# Nanobody mutations against an Hpt domain

A methionine at the end of a helix, its flexible nonpolar side chain flanked by leucines and a phenylalanine, marked the site studied here. The target was an Hpt domain-containing protein from Roseobacteraceae, possibly one domain of it, and the binder was a nanobody. All structures were modelled, and each outcome reflected how a predicted interface was rated, with no experiment behind it.

Target sequence: MTKDIIDPTVFEELCAAMGEDFVRELAATFLDDAENMFAELKGSVKNQDADTYRRAAHSIKSNAQTFGAITLSEQARDIELSGEIDGAAVDVLRATFDQTATALTGLLNG

Starting nanobody: DVQLQASGGGSVQAGGSLRLSCVASQNIDDLLAMGWYRQVPGSQRERVALIFKEDTNYAGSVEGRFTISRDNAKNSIYLQMNNLKPEDSAVYYCRAFDGGSYWGQGTQVTVSS

Backbone model:
């Protein structure tokens, strides 16, 4: 697991700020809610809904930044700012999210 | 950037109550979490209470006495502080998390014996 997936310094600082138990709760909630975020994002591509596309990408970016998920946050920011709806970019983001979810689940269980 | 405006501090006697308010400049449904921290001079800011959706977290020293809540329509969170003790005297800060972390200005709470 590389620091590009989850930056451990960012994650440790978050735990210091909020307490480990609450960070576990926030991370678990994010992973659970992310399915809705991706459903909205994929639906926005199908429907060509630019506002939903930006909003869903923004949500993923903000959560990724909070947990130190560097690659996920960069990809989500690119989607949020792109100006064009790009289904292939959404597919790449989903793959990165799956890697991020594995890393966060590992941190929550370790 | 998120701008936060905290209010509601003041002076009360021990056993009394205060309610703090914090208004955010953007829709709080879009934020990851919000909460309250407090600081006495010479110490670091310490977590008091956090809220994310329906999930809440309290420092052990305030659990059972303080209640955090949110009102999405007013873009606000609140801290109801009951059964206040002199140890609760501090500057209270509102904080929001949204990719980074943002602080409001403090509001002074003073609890006298």
């Amino acid at each position: 697991m590389t620091k590009d997936i989850i930056d451990p310094t960012v994650f440790e600082e978050l735990c210091a700020a909020m307490g480990e138990d609450f960070v576990r709760e926030l991370a678990a909630t994010f992973l659970d809610d992310a399915e809705n975020m991706f459903a909205e994002l994929k639906g926005s591509v199908k429907n060509q809904d630019a506002d939903t596309y930006r909003r869903a990408a923004h949500s993923i970016k903000s959560n990724a930044q909070t947990f130190g998920a560097i690659t996920l946050s960069e990809q989500a920011r690119d989607i949020e700012l792109s100006g064009e709806i790009d289904g292939a970019a959404v597919d790449v983001l989903r793959a990165t999210f799956d890697q991020t979810a594995t890393a966060l689940t590992g941190l929550l269980n370790g | 950037d998120v701008q936060l405006q905290a209010s509601g501090g003041g002076s009360v006697q021990a056993g009394g109550s205060l309610r703090l308010s914090c208004v955010a400049s953007q829709n709080i449904d879009d934020l990851l979490a919000m909460g309250w921290y407090r600081q006495v001079p010479g110490s670091q800011r310490e977590r008091v209470a956090l809220i994310f959706k329906e999930d809440t977290n309290y420092a052990g020293s305030v659990e059972g006495r303080f209640t955090i809540s949110r009102d999405n329509a007013k873009n606000s969170i609140y801290l109801q502080m009951n059964n206040l003790k002199p140890e609760d005297s501090a500057v209270y800060y509102c904080r929001a998390f949204d990719g980074g972390s943002y602080w409001g200005q403090g509001t002074q709470v003073t609890v006298s014996s």

Residues were numbered sequentially along each chain, without an antibody numbering scheme. Initially, the nanobody's framework residues Y37 and R47 hydrogen-bonded to the backbone of target A17 and M18, while its three CDR loops reached the surrounding helices. Each mutant was built from and compared with the template, the best design up to that point.

## D98H

Binder D98, in CDR3, formed a hydrogen bond with target S62. The histidine mutant scored above the starting design and became the template. H98 only grazed target Q65, but the nanobody shifted: its D55 gained contacts with target F22 and T29, while L32 and G99 lost theirs with T66. The benefit may have come from this repositioning more than from the histidine's own contact.

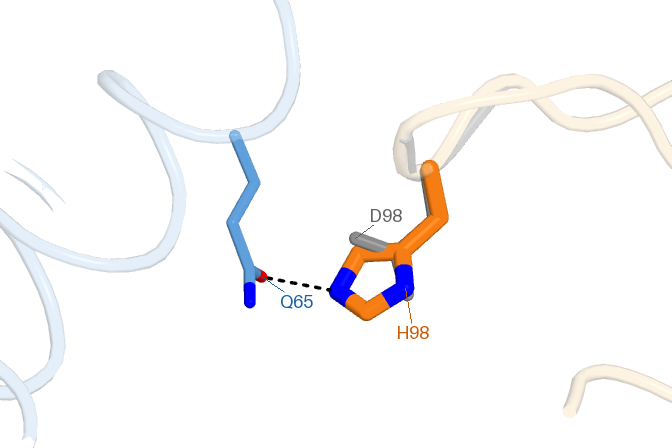
D98H near target Q65, with the old side chain gray, the new one orange and target residues blue. Each close-up shows one of several predicted models, with close polar atoms joined by dashes; the text goes by what most predictions agree on, which may be fewer bonds.

## F52I and N57W

In the binder's CDR2, F52 rested against target L26 and N57 against F22. Replacing both had a negative predicted effect, and the template was kept. I52 touched target F22, E25, L26 and T29, and W57 stayed on F22. In the shifted pose, binder L32 gained nonpolar contacts, but D55 lost F22 and T29, and F97 lost A17. Those losses may have outweighed the gains, though neither mutation could be blamed alone.

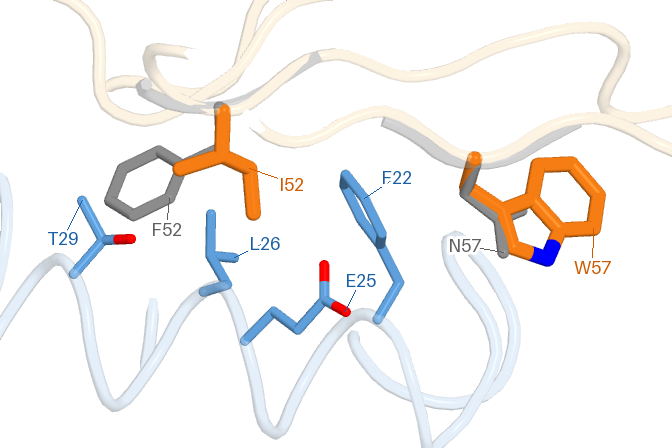
F52I and N57W with target F22, E25, L26 and T29.

## L50Y

Binder L50, in CDR2, lay against target M18 and F22. With tyrosine there, the mutant scored far below the template and was discarded. The complex could not be modelled with confidence. A larger, rigid ring with a polar tip plausibly fitted poorly between these two nonpolar side chains.

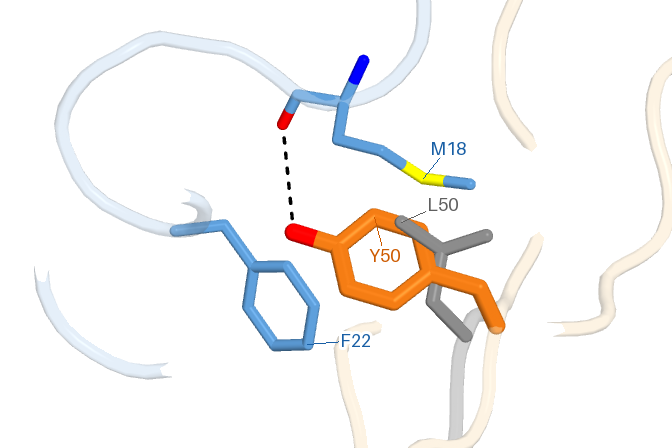
L50Y with target M18 and F22.

## F52M

This mutation exchanged the binder ring that contacted target L26 for a flexible methionine. Its predicted effect was negative, so F52 stayed. No reliable binding arrangement emerged, suggesting that nonpolar character alone was insufficient at this position.

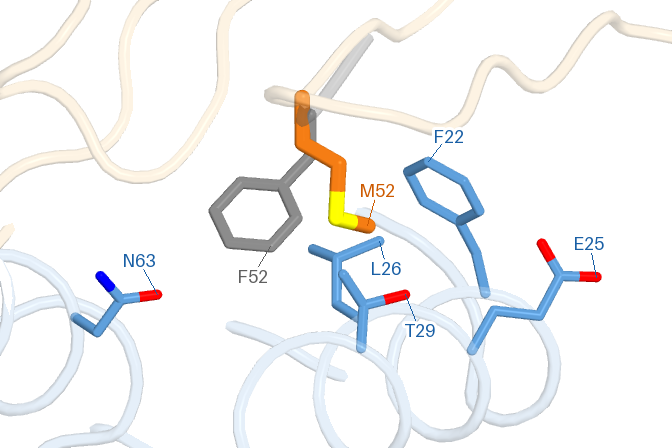
F52M with target F22, E25, L26, T29 and N63.

## F52L and R95K

Binder F52, against target L26, became leucine, and R95, a CDR3 residue that only brushed target A17, became lysine. The pair scored far below the template and was dropped. Although both mutations were conservative, the nanobody's placement became uncertain, and the earlier contacts did not reveal which was responsible.

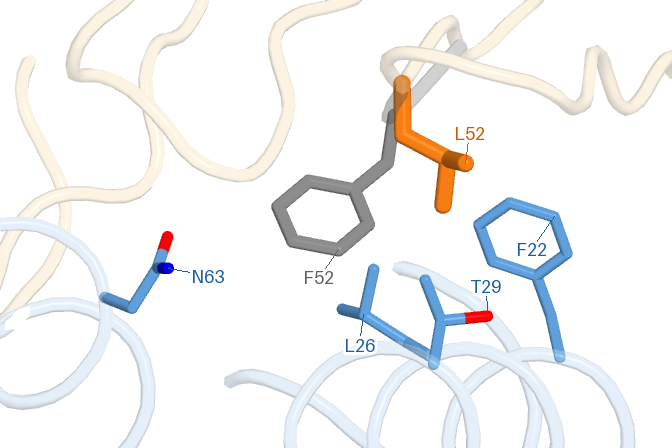
F52L with target F22, L26, T29 and N63.

## F52G

Glycine removed the binder side chain that met target L26. The predicted effect was positive, and this mutant became the template. G52 made only marginal contact with target F22 and L26, but the nanobody moved so that its CDR1 residue L32 lay against L26, T66 and F67. Binder D55 lost its hydrogen bond to T29. Removing the ring may have let L32 take over the nonpolar surface.

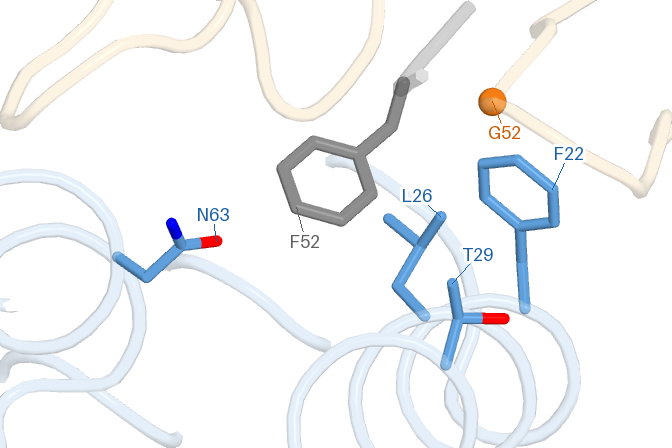
F52G with target F22, L26, T29 and N63.

## F97M

Binder F97, in CDR3, covered target L14, A17 and M18. Methionine in its place scored far below the template and was not retained. The model gave no dependable pose. A slender, flexible chain probably could not replace the broad face of the ring on this patch.

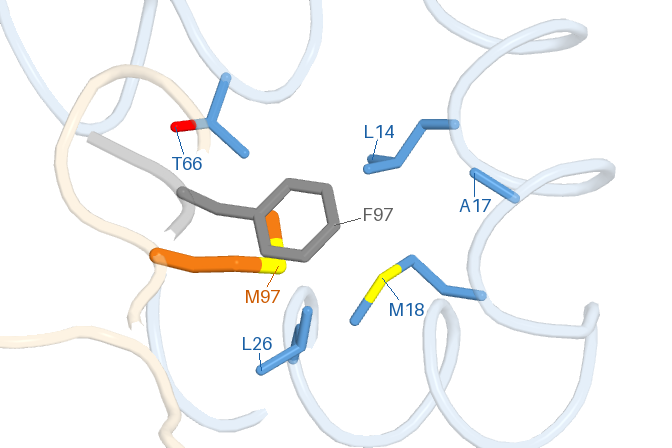
F97M with target L14, A17, M18, L26 and T66.

## G99R

The backbone of binder G99, in CDR3, hydrogen-bonded to the backbone of target S62 and to T66. Arginine had a strongly negative predicted effect, leaving the template unchanged. The mutant could not be placed confidently. Such a close backbone approach may have left little room for a side chain, or required a conformation that favors glycine.

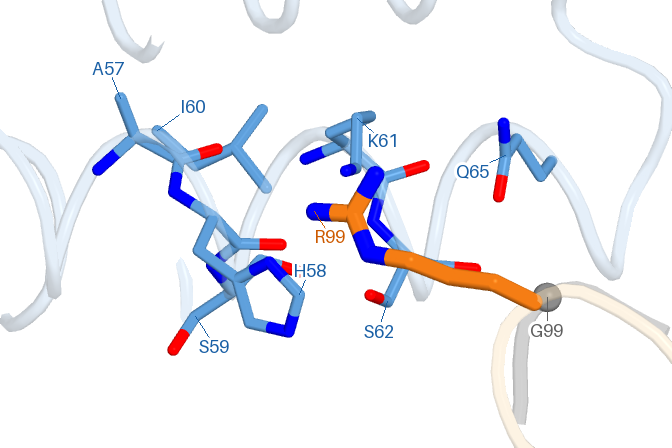
G99R with target A57, H58, S59, I60, K61, S62 and Q65.

## L32T and L50I

Binder L32 contacted target L26, T66 and F67, while L50 contacted M18 and F22. The double mutant scored far below the template and was set aside. It adopted a different pose, with T32 on target M18 and F22 and I50 on E25. Both replacements branch close to the backbone, and threonine is also smaller and more polar, so either could have upset the fit provided by the leucines.

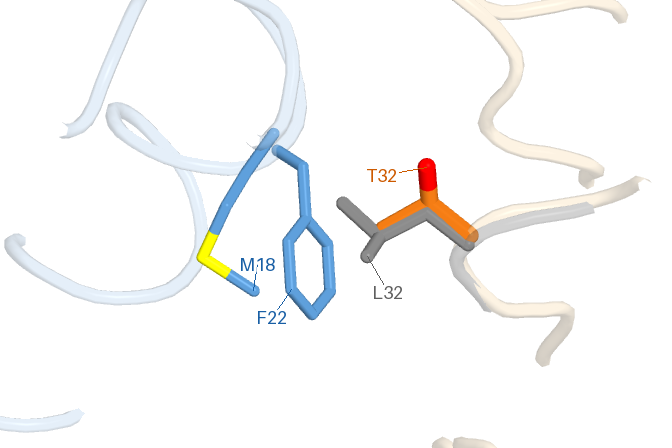
L32T with target M18 and F22.

## F97Y

This mutation added a hydroxyl to the binder ring lying over target L14, A17 and M18. The predicted effect was strongly negative, and phenylalanine was kept. No trustworthy pose was obtained. Aromatic character was apparently not enough, perhaps because the hydroxyl lacked space or a hydrogen-bonding partner.

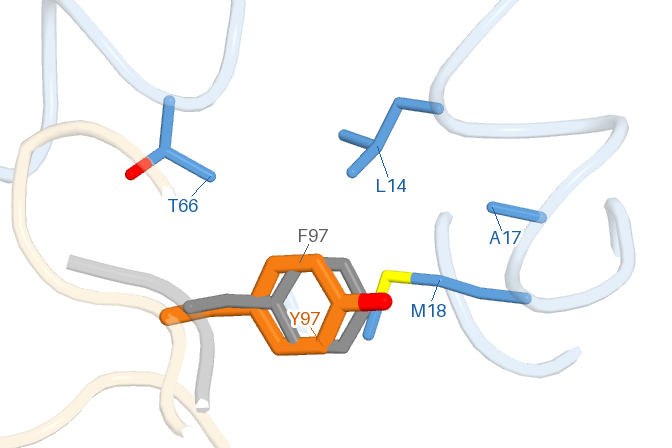
F97Y with target L14, A17, M18 and T66.

## L50V and G52M

Binder L50, against target M18 and F22, was shortened to valine, while G52, only just reaching F22 and L26, became methionine. Together they scored far below the template and were abandoned. The binding arrangement was unresolved. Valine may have fallen short of the nonpolar patch, but methionine at 52 had already fared poorly alone, so the cause remained ambiguous.

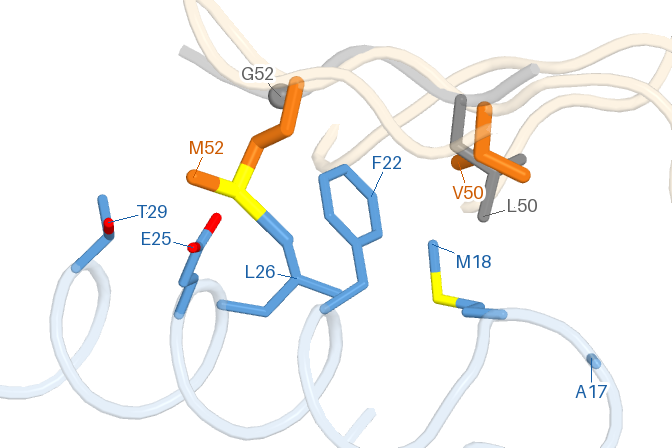
L50V and G52M with target A17, M18, F22, E25, L26 and T29.

## D55G and F97G

Binder D55, in CDR2, touched target F22 and E25, placing two negative charges close together, and F97 covered L14, A17 and M18. Changing both to glycine had a strongly negative predicted effect, and neither was carried forward. The model could not settle on a pose. Any relief of charge repulsion was probably outweighed by loss of the ring, although the two were not separated.

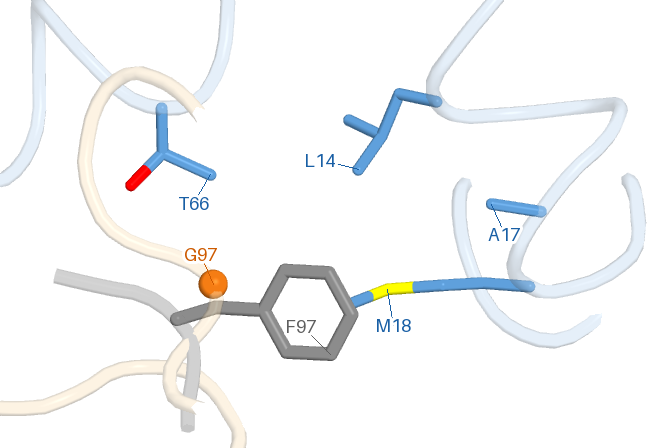
F97G with target L14, A17, M18 and T66.

## G52Y and D55N

Binder G52 lay at the edge of contact with target F22 and L26, and D55 sat against F22 and the like-charged E25. This mutant scored above the template and replaced it. Y52 lay against target L26, T29 and F67 and hydrogen-bonded to N63, while N55 touched F22 and L26 and hydrogen-bonded to T29.

As the pose shifted, binder L32 left L26, T66 and F67 for S62, K53 gained a hydrogen bond to N63, and R95 formed a salt bridge with E13. Tyrosine offered a polar bond unavailable to the other side chains tried at 52, and asparagine removed the repulsion with E25. Either or both could have explained the gain.

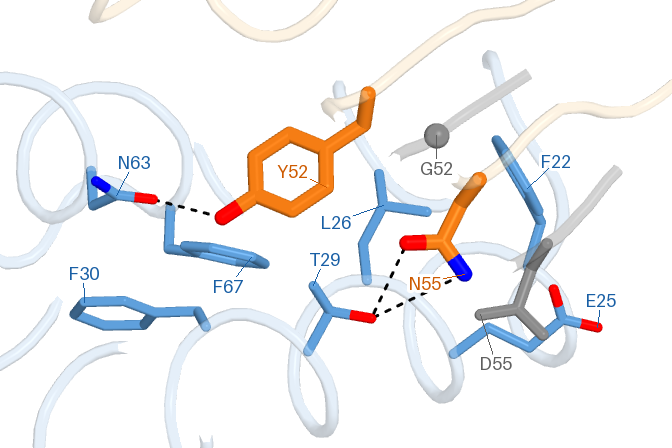
G52Y and D55N with target F22, E25, L26, T29, F30, N63 and F67.

## Y52M and G99I

Binder Y52 contacted target L26, T29, F67 and N63, and G99 now shared a backbone hydrogen bond with Q65. Mutating both gave a design that scored far below the template and went no further. Its pose was too uncertain to interpret. Methionine gave up the ring and hydroxyl, and isoleucine added bulk at a close backbone contact, so both were plausible causes.

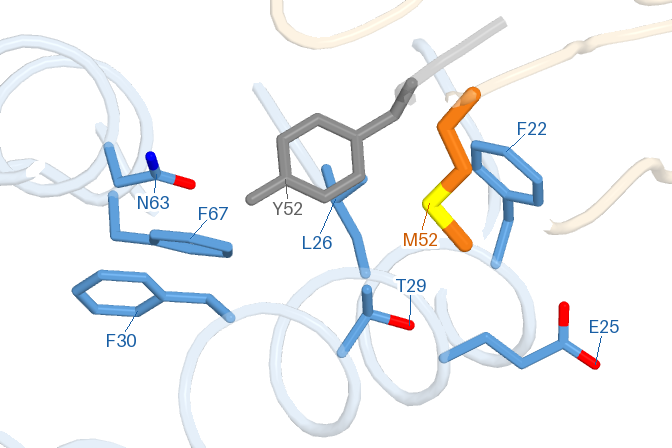
Y52M with target F22, E25, L26, T29, F30, N63 and F67.

## R95K and F97L

Binder R95 formed a salt bridge with target E13, and F97 still covered L14, A17 and M18. The predicted effect of the pair was strongly negative, and the template stood. No convincing complex was modelled. Lysine kept the charge with less reach, and leucine stayed nonpolar without a flat ring, so either may have spoiled the fit.

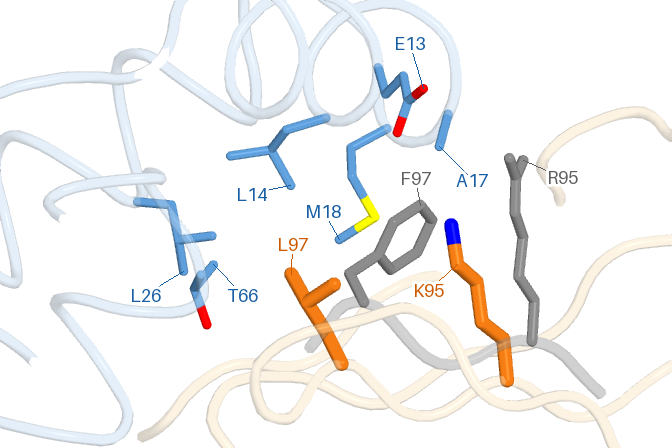
R95K and F97L with target E13, L14, A17, M18, L26 and T66.

## N57F

Binder N57 rested against target F22. The phenylalanine mutant scored above the template and was adopted. F57 kept that contact, and framework R47 regained the packing against target M18 seen at the start. An aromatic ring probably suited F22 better than a polar amide did. The earlier tryptophan at 57 had come with F52I, so it gave no clean test of ring size.

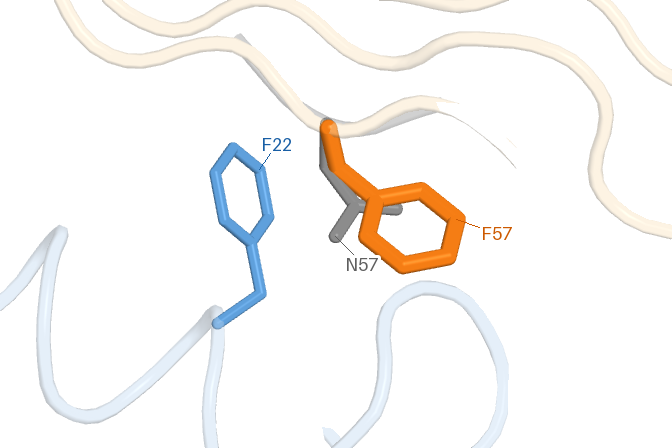
N57F with target F22.

## The resulting design

The N57F mutant was the best overall, differing from the start by F52Y, D55N, N57F and D98H. It scored far above the starting nanobody, although its predicted interface was only moderately confident.

Final nanobody: DVQLQASGGGSVQAGGSLRLSCVASQNIDDLLAMGWYRQVPGSQRERVALIYKENTFYAGSVEGRFTISRDNAKNSIYLQMNNLKPEDSAVYYCRAFHGGSYWGQGTQVTVSS

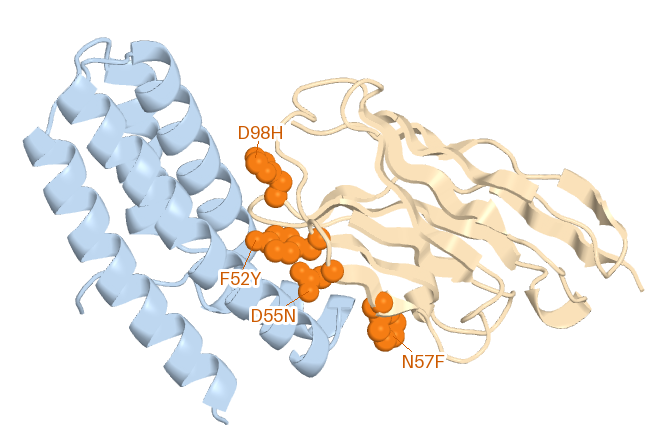
The whole final complex, with the target pale blue, the binder pale orange and side chains that differ from the start as orange spheres.

## What the target favored

The predictions favored close-fitting nonpolar side chains around target M18 and F22: binder F97 over L14, A17 and M18, L50 against M18 and F22, and F57 against F22. Beside them, tyrosine at 52 and neutral asparagine at 55, gained as a pair, combined packing around L26 with hydrogen bonds to N63 and T29.

Polar contacts bordered this core. Binder R95 and K53 paired with target E13 and D33, H98 and the G99 backbone bonded to Q65, and Y37 and R47 held the backbone of A17 and M18. Not all of these were tested individually.

The predictions argued against replacing F97 or L50, even conservatively, against adding bulk at G99, and against aliphatic side chains at 52, although several of these changes were tried only in pairs. More tentatively, they favored keeping negative charge away from target E25.